# Fitting a small binder to a PilZ domain: greasy pockets beside polar strand edges

How can one small protein satisfy a surface that is oily in one place and polar in the next? The target is a PilZ domain-containing protein from Gammaproteobacteria. Its site offers aliphatic side chains, which favor water-shedding partners, next to exposed backbone and acidic groups, which favor hydrogen bonds and positive charge. Structures and outcomes here are all computed, not measured, so real binding may differ from what the models predict.

The target sequence is: MKDFDDKRDFYRMMLNSEVIVTVIDDEVNSQLSATCRDLSATGMAFEIEHPLAISTHVKVRVDSASSQIQALDIRGRVVRIEEESKNCYLIGITIEEID

The starting binder, a 94-residue minibinder, is: SKLEEKIRELKKIVRHALKIIRFFVEDEELRKEAKKIIEETPKLKIKEVREKIEKFSRLYERKLGKENLREYPGGVFEFFVKGLVLTIDFSEFN

Backbone model:
């Protein structure tokens, strides 16, 4: 879906960081380990062992190696899923809020 | 209105970008300035936000390569800051 300016790209930061994904659409708030592949102001891609359906709401926590830096808490919605291989899914989310 | 909604969304993107930058940057002056802009942005006119981001970009450029910055991804941080300036650069304010 188009954002508010088709003439500009939001730059993506390529990462290879472990993140914790919490699925907030279910009653148990499942937590899953994932690897963040990229991050921008509007989106994030991560690899995970389980599929997440389009429109699933998630929280993604990125911990800093430094205990003095507050974790990055990102809330978003799944907009893309690609099966890379068995038990490896590339999930794209649109970011709704960063705490 | 559609314009007001676009301005609100742009301000959200500015705050989110600065929160991400602040997460990765160790330099205290950059961290303090990013926090200030994050807090002020909802109250500012978009032109004022642009001016503050341009000043932030210049401060960031002066600090590039300092040992107290987590440079990874160093070139991506420069690219990210320039992208933020381009994101808010002007087409919405004819």
């Amino acid at each position: 879906m188009k954002d508010f300016d088709d003439k500009r790209d939001f730059y993506r930061m390529m990462l290879n960081s472990e993140v914790i994904v919490t699925v907030i659409d279910d009653e148990v708030n499942s937590q899953l380990s994932a690897t963040c592949r990229d991050l921008s102001a509007t989106g994030m891609a991560f690899e995970i062992e389980h599929p997440l359906a389009i429109s699933t709401h998630v929280k993604v926590r990125v911990d800093s190696a430094s205990s003095q830096i507050q974790a990055l808490d990102i809330r978003g919605r799944v907009v893309r899923i690609e099966e890379e291989s068995k038990n490896c899914y590339l999930i794209g989310i649109t970011i709704e809020e960063i705490d | 209105s559609k314009l007001e909604e676009k301005i609100r969304e742009l301000k959200k993107i500015v705050r989110h970008a600065l929160k991400i930058i602040r997460f990765f940057v160790e330099d205290e002056e950059l961290r303090k300035e990013a926090k200030k802009i994050i807090e002020e942005t909802p109250k500012l006119k978009i032109k004022e936000v642009r001016e503050k981001i341009e000043k932030f970009s210049r401060l960031y450029e002066r600090k590039l390569g300092k040992e107290n910055l987590r440079e990874y991804p160093g070139g991506v941080f420069e690219f990210f800051v320039k992208g933020l300036v381009l994101t808010i650069d002007f087409s919405e304010f004819n």

How does this first reference meet the site? In the model, helix 1 of the binder does most of the work. Its Lys12, His16 and Lys19 side chains hydrogen-bond to the target's backbone at Glu96 and Ile98, while Ile20 and Phe23 cover nonpolar target residues such as Leu39, Val62 and Leu72. Binder strands 2 and 3 reach the target's Tyr11 and Met13.

## Tyrosine in place of Phe79

What happens if a hydroxyl is added to Phe79, a strand 2 residue resting against the target's Tyr11? The change is predicted to be neutral, and the reference stays as it was. Tyr79 still rests against Tyr11. Both side chains are aromatic and similar in size, which probably explains the small effect.

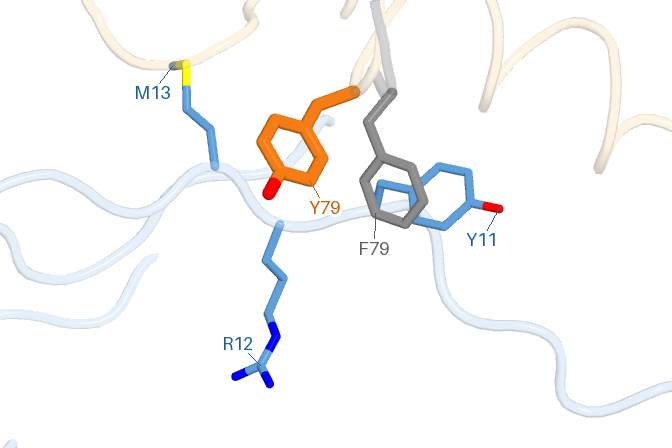
Tyrosine in place of Phe79, with the old side chain in gray, the new one in orange and the target's Tyr11, Arg12 and Met13 in blue. Dashes in these pictures mark polar contacts in a single prediction; the text counts only contacts that most of the models share.

## Tyrosine in place of Leu86

Can strand 3 take the same aromatic residue at Leu86, which also lies against the target's Tyr11? This mutant ranks far lower than the reference and is set aside. The binder settles differently: Tyr86 hydrogen-bonds to the backbone of Leu39 and touches Leu39 and Ser40, while the binder's Phe24, Pro73 and Val76 leave Met13. The new contacts do not explain the drop; tyrosine's greater bulk may be a poor match here.

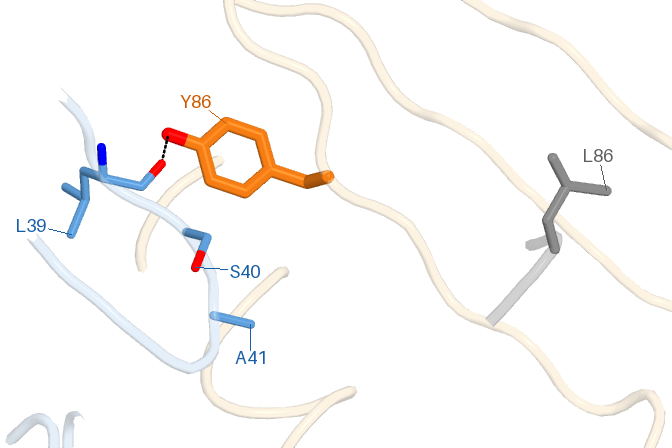
Tyrosine in place of Leu86, shown near the target's Leu39, Ser40 and Ala41.

## Valine in place of Phe23, isoleucine in place of Leu86

What if helix 1 loses an aromatic ring while strand 3 keeps an aliphatic residue of the same size? Phe23 covers Val62, Asp63, Ser64, Ile69, Ala71 and Leu72 of the target, and Leu86 lies against Tyr11. The pair of changes is expected to help, and this mutant becomes the reference. Val23 keeps only Leu72, and Ile86 comes lightly near Leu39 and Ser40. The binder shifts, so that His16 gains Ala41, Ile20 gains Ser40 and Leu84 gains Leu39, while Phe24, Pro73 and Val76 lose Met13. Those gains may matter, but the pair cannot show which change deserves credit.

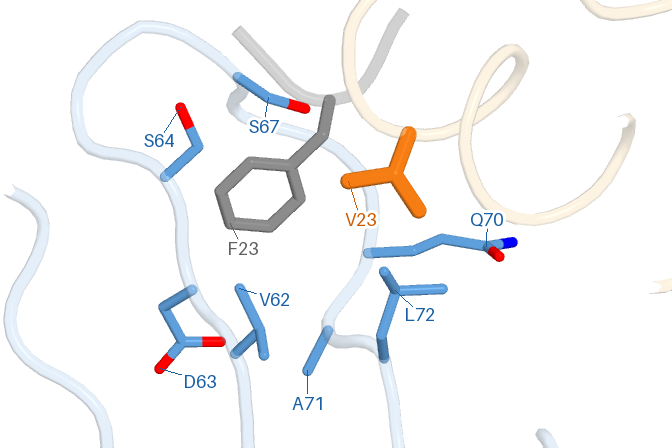
Valine in place of Phe23, near the target's Val62, Asp63, Ser64, Ala71 and Leu72.

## Threonine in place of Ile13, histidine in place of Lys82

Does a more polar helix face suit the target's Thr42? Ile13, on helix 1, sits against that residue, and Lys82, in a loop, lies loosely near Met14 and Leu15. The calculation disfavors this double mutant, so the reference holds. Thr13 has only slight contact with Ala41 and Thr42, and His82 stays loosely near Leu15. Threonine's smaller nonpolar surface may contribute, though the two changes are not separated.

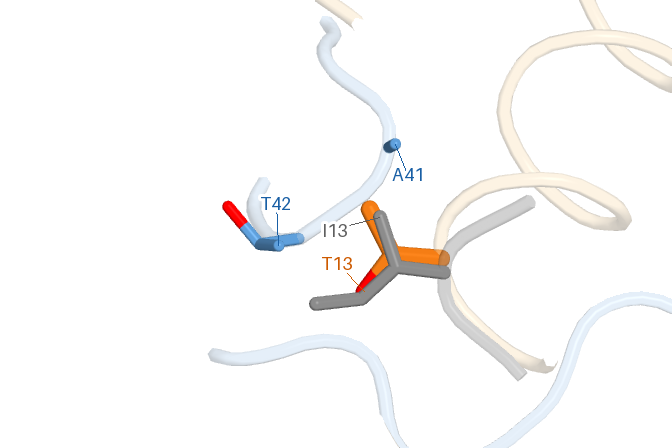
Threonine in place of Ile13, beside the target's Ala41 and Thr42.

## Valine in place of Arg15

How much rides on the positive charge of Arg15, a helix 1 residue only lightly in contact with the target's Glu97? Replacing it makes almost no difference to the ranking, and the reference is kept. Val15 has no lasting contact with the target, while His16 gains a hydrogen bond to the backbone of Ala41. The arginine's contact was slight to begin with, which may be why its loss costs little.

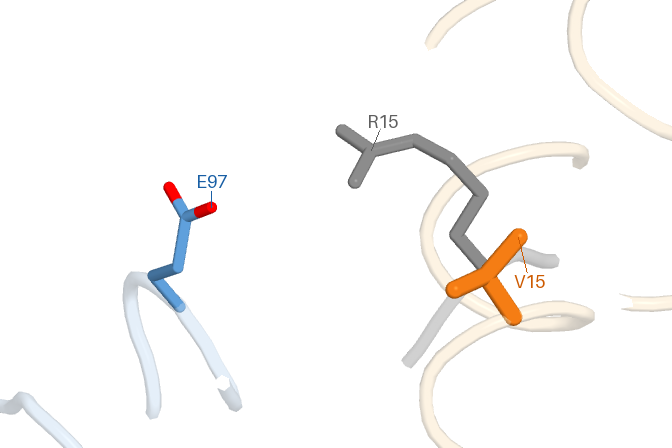
Valine in place of Arg15, with the target's Glu97.

## Asparagine in place of Ser1, tyrosine in place of Leu69

Do changes away from the interface matter? Ser1, in a loop, and Leu69, on strand 1, have no steady contact with the target. The double mutant is predicted to be neutral and is not carried forward. Asn1 and Tyr69 also stay clear of the target, although Val23 picks up contact with Ser64. Distance from the site is the likely reason for so small an effect.

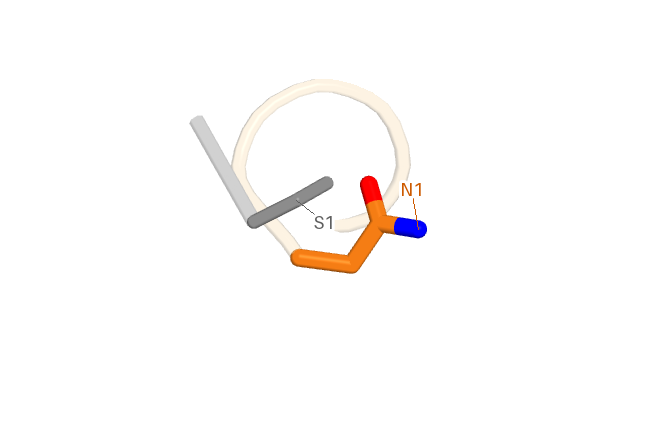
Asparagine in place of Ser1, with no target residue close enough to be drawn.

## Asparagine in place of His16, lysine in place of Arg22

Can a shorter polar residue do the job of His16? On helix 1, His16 lies against Ala41, Glu97 and Ile98 and hydrogen-bonds to the backbone of Ile98; Arg22, on the same helix, hydrogen-bonds to Gln70. Together the changes are expected to hurt, and the reference survives. Asn16 still touches Ala41 and Ile98 but loses Glu97 and the hydrogen bond, while Lys22 is only loosely near Gln70. Lost polar contacts are a plausible cause, shared between two positions.

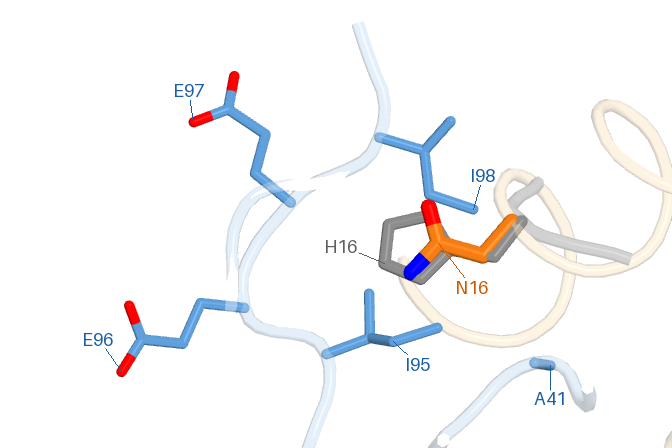
Asparagine in place of His16, near the target's Ala41, Glu96, Glu97 and Ile98.

## Leucine in place of Gly83, phenylalanine in place of Leu84

Would more nonpolar bulk help where strand 3 begins? Gly83, in the loop before it, only grazes Met14, whereas Leu84 sits against Met14, Asp38 and Leu39. The calculation strongly disfavors this mutant, and the reference is unchanged. The binder moves, and neither new side chain keeps a steady contact with the target, though Val23 gains Ser64 and Val76 gains Met13. The added bulk may not fit, but the pair leaves open which residue is to blame.

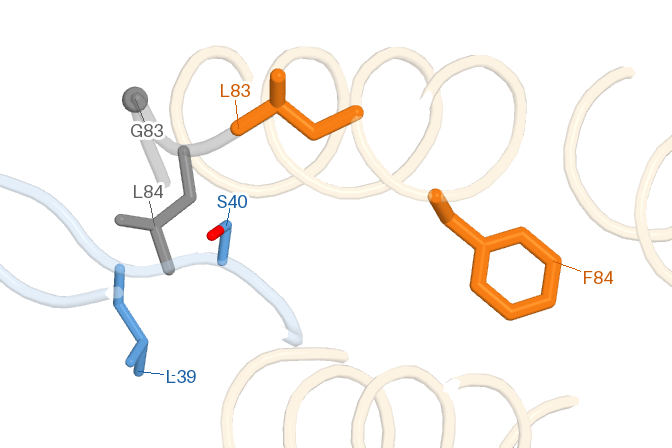
Phenylalanine in place of Leu84 and leucine in place of Gly83, near the target's Leu39 and Ser40.

## Phenylalanine in place of Ile20

Is there room for a ring at Ile20, the helix 1 residue that covers Leu39, Ser40 and Ile98? Far lower is where this single change ranks, so Ile20 stays in the reference. The model no longer places the binder dependably, which means no new contacts can be read. Phenylalanine is larger than isoleucine, and a lack of space is a reasonable guess.

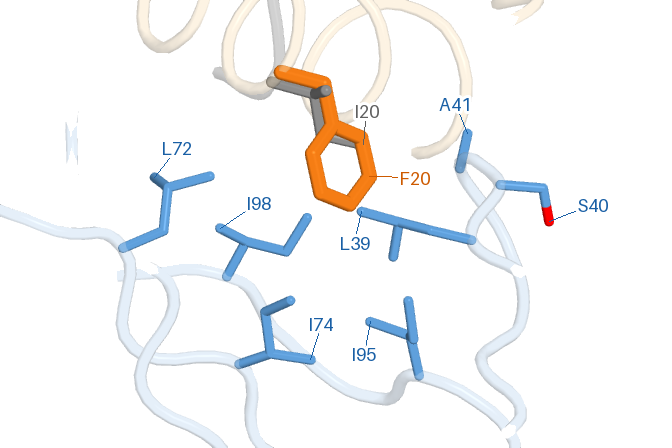
Phenylalanine in place of Ile20, among the target's Leu39, Ser40, Leu72 and Ile98.

## Asparagine in place of His16, methionine in place of Glu26

What if asparagine at position 16 is paired instead with a change at Glu26, a loop residue with no steady target contact? His16 again starts with Ala41, Glu97, Ile98 and its hydrogen bond to the Ile98 backbone. This mutant is predicted to be strongly deleterious and is dropped. Asn16 keeps Ala41 and Ile98 but not the hydrogen bond, and Met26 comes loosely near Ser66 and Gln68. The lost hydrogen bond may contribute, but the share due to Met26 is unknown.

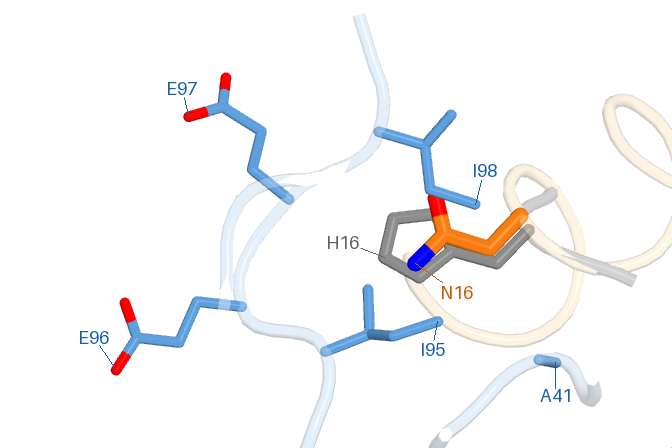
Asparagine in place of His16, near the target's Ala41, Ile95, Glu97 and Ile98.

## Glutamine in place of Val23, isoleucine in place of Phe80

Can position 23, on helix 1, use polar chemistry? Val23 touches only Leu72, and Phe80, on strand 2, has no steady contact with the target. The mutant ranks level with the reference, which therefore stays. Gln23 hydrogen-bonds to the backbone of Val62 and Asp63 and also touches Ser64 and Leu72; Ile80 remains without steady contact. The new polar contacts may be offset by the cost of burying a polar group.

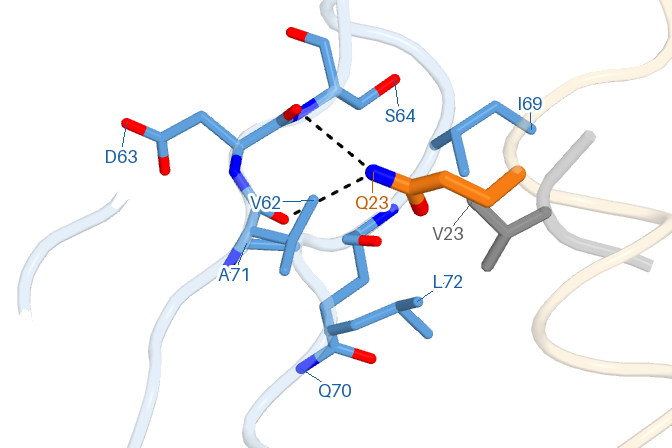
Glutamine in place of Val23, near the target's Val62, Asp63, Ser64 and Leu72.

## Valine in place of Phe24, serine in place of Glu26

Does Phe24 need its ring? At the end of helix 1 it brushes Leu15, Leu39, Val62 and Leu72, while Glu26, in the following loop, has no steady contact. The calculation disfavors the pair, and neither change is kept. In a shifted arrangement, Val24 rests against Met14, His16 hydrogen-bonds to the backbone of Ala41, and Val23 touches Ser64 and forms a backbone-to-backbone hydrogen bond with Ala65. Despite these gains, the smaller residue at 24 may cover less nonpolar surface; the part played by Ser26 is unresolved.

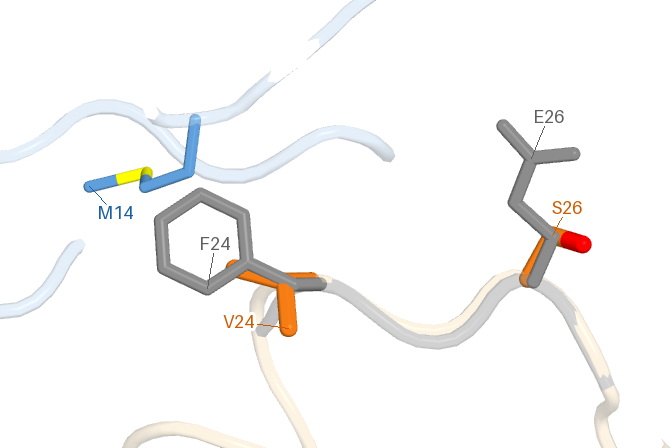
Valine in place of Phe24 and serine in place of Glu26, with the target's Met14.

## Isoleucine in place of Lys82

Would a nonpolar side chain suit Lys82, the loop residue lying loosely near Met14 and Leu15? On its own, this change is expected to hurt, and lysine remains in the reference. Ile82 actually sits more firmly against Met14. The contacts therefore do not explain the lower rank.

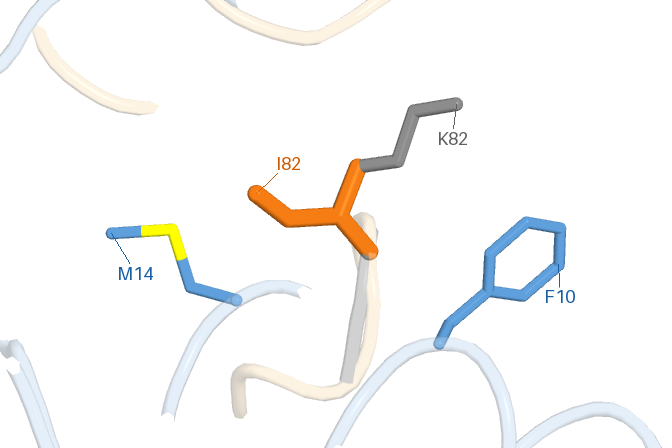
Isoleucine in place of Lys82, with the target's Phe10 and Met14.

## Leucine in place of His16, isoleucine in place of Val85

Could position 16 be purely nonpolar? His16 has its contacts with Ala41, Glu97 and Ile98 and its hydrogen bond to the Ile98 backbone, while Val85, on strand 3, rests against Tyr11. The double mutant ranks far below the reference and is discarded. The binder has no dependable modelled placement, so its contacts cannot be compared. Leucine's side chain cannot hydrogen-bond, which may be part of the problem, but Ile85 is not ruled out.

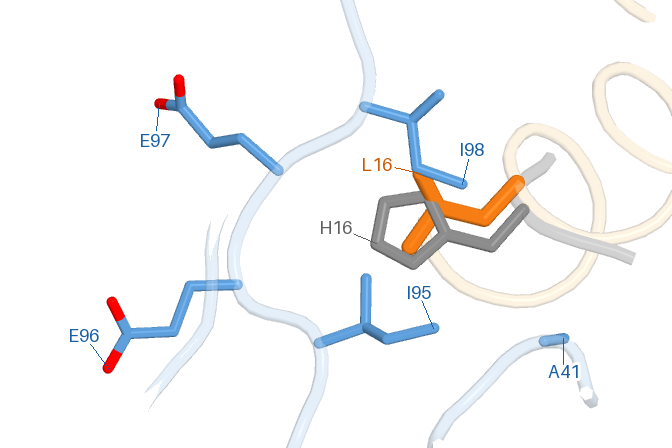
Leucine in place of His16, near the target's Ala41, Glu96, Glu97 and Ile98.

## Phenylalanine in place of Val23

With Ile86 in place, what does a ring at position 23 do, where Val23 touches only Leu72? This single change is favored by the calculation, and the mutant becomes the new reference. Phe23 touches Val62, Asp63, Ser64, Ile69, Ala71 and Leu72. The larger aromatic side chain probably covers more of the nonpolar surface.

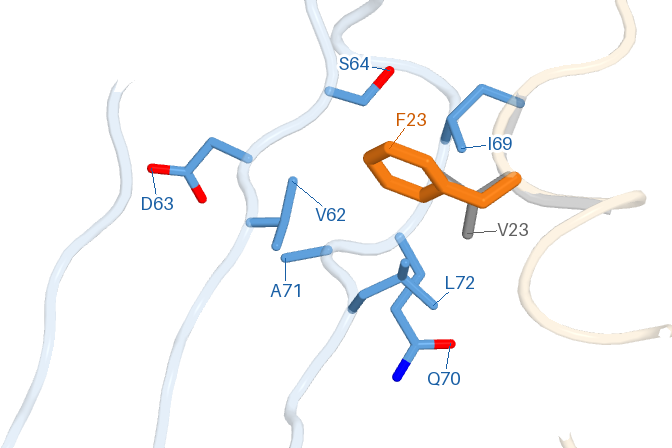
Phenylalanine in place of Val23, among the target's Val62, Asp63, Ile69, Ala71 and Leu72.

## Arginine in place of Ile20

Might a positive charge work at Ile20, on helix 1 against Leu39, Ser40 and Ile98? It is predicted to be strongly deleterious, and the reference keeps isoleucine. The model again gives no reliable placement, so there are no new contacts to interpret. Putting a charged side chain in a largely nonpolar setting is the likely difficulty.

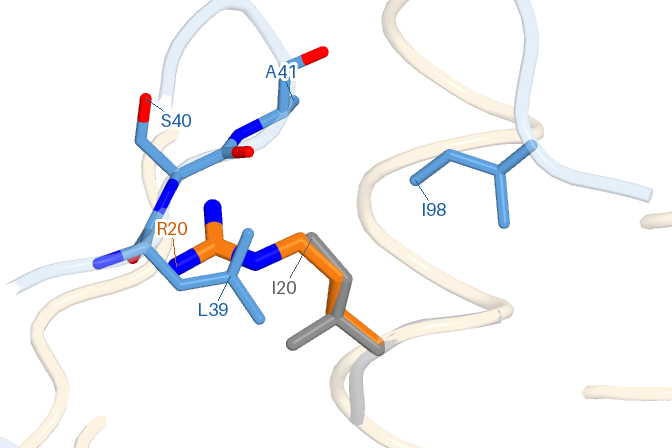
Arginine in place of Ile20, near the target's Leu39, Ser40, Ala41 and Ile98.

## Alanine in place of Gly83, proline in place of Leu84

Can the start of strand 3 take a small residue followed by proline? Gly83 only grazes Met13, and Leu84 sits against Leu15, Asp38 and Leu39. The pair ranks far lower, leaving the reference intact. Ala83 gains Met13, but Pro84 has no steady contact, and in the shifted arrangement Arg31 loses Ile69. Losing leucine's nonpolar contacts may explain much of this, although the changes were made together.

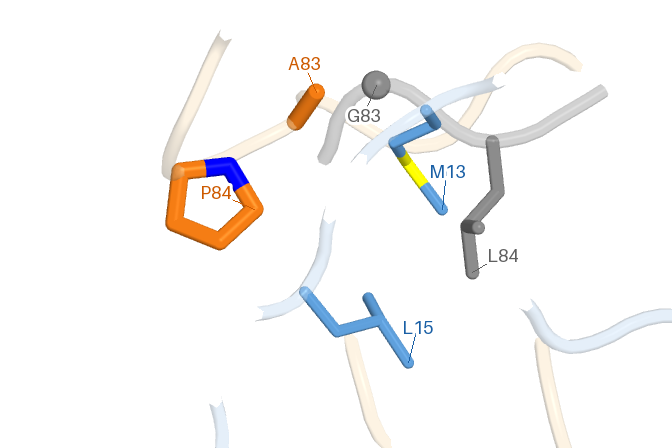
Proline in place of Leu84 and alanine in place of Gly83, near the target's Met13 and Leu15.

## The resulting design

Which sequence stands at the end? It is the reference with Phe23 and Ile86: SKLEEKIRELKKIVRHALKIIRFFVEDEELRKEAKKIIEETPKLKIKEVREKIEKFSRLYERKLGKENLREYPGGVFEFFVKGLVITIDFSEFN

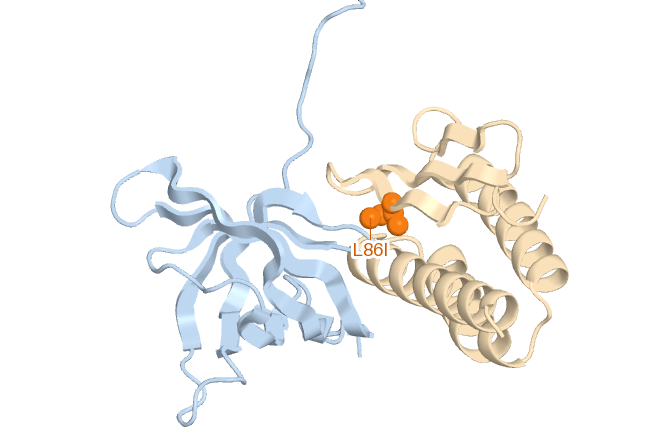
The whole final complex, with the target in pale blue, the binder in pale orange and the side chains that differ from the start as orange spheres.

How does it differ from the start? Only by isoleucine in place of Leu86, since position 23 is phenylalanine again. It is predicted to rank far better than the start, so the calculation credits that one change. Ile86 itself makes no steady contact with the target, so the contacts do not fully explain the gain.

## What this target wants from a binder

Where should a designer spend nonpolar surface? The predictions favor isoleucine at position 20, against Leu39, Ser40 and Ile98; both a larger ring and a positive charge rank far lower there. At position 23 they favor phenylalanine over valine, to cover the patch from Val62 to Leu72. Glutamine merely matches valine, in a mutant that also changes position 80. Leucine at 84 looks valuable beside Leu15 and Leu39, though both replacements came with changes at Gly83. Ile13 and Phe24 also seem worth keeping, on weaker evidence from paired changes.

Where is polarity useful? Histidine at 16 appears to suit the Ile98 backbone and neighboring Glu97: asparagine and leucine both rank lower, but always alongside another change. Lys12 and Lys19 make similar backbone hydrogen bonds in the model, though neither was tested. Arg15 forms a salt bridge with Glu97 in the final model, yet valine there was neutral in an earlier reference.

What should be avoided? The predictions warn against tyrosine at 86, where isoleucine is favored over leucine, and against isoleucine at 82, even though it gains contact. More contact, then, does not guarantee a better rank. The safest reading is to keep a snug nonpolar core, keep hydrogen-bonding side chains along the strand edge, and treat lessons from paired changes as provisional.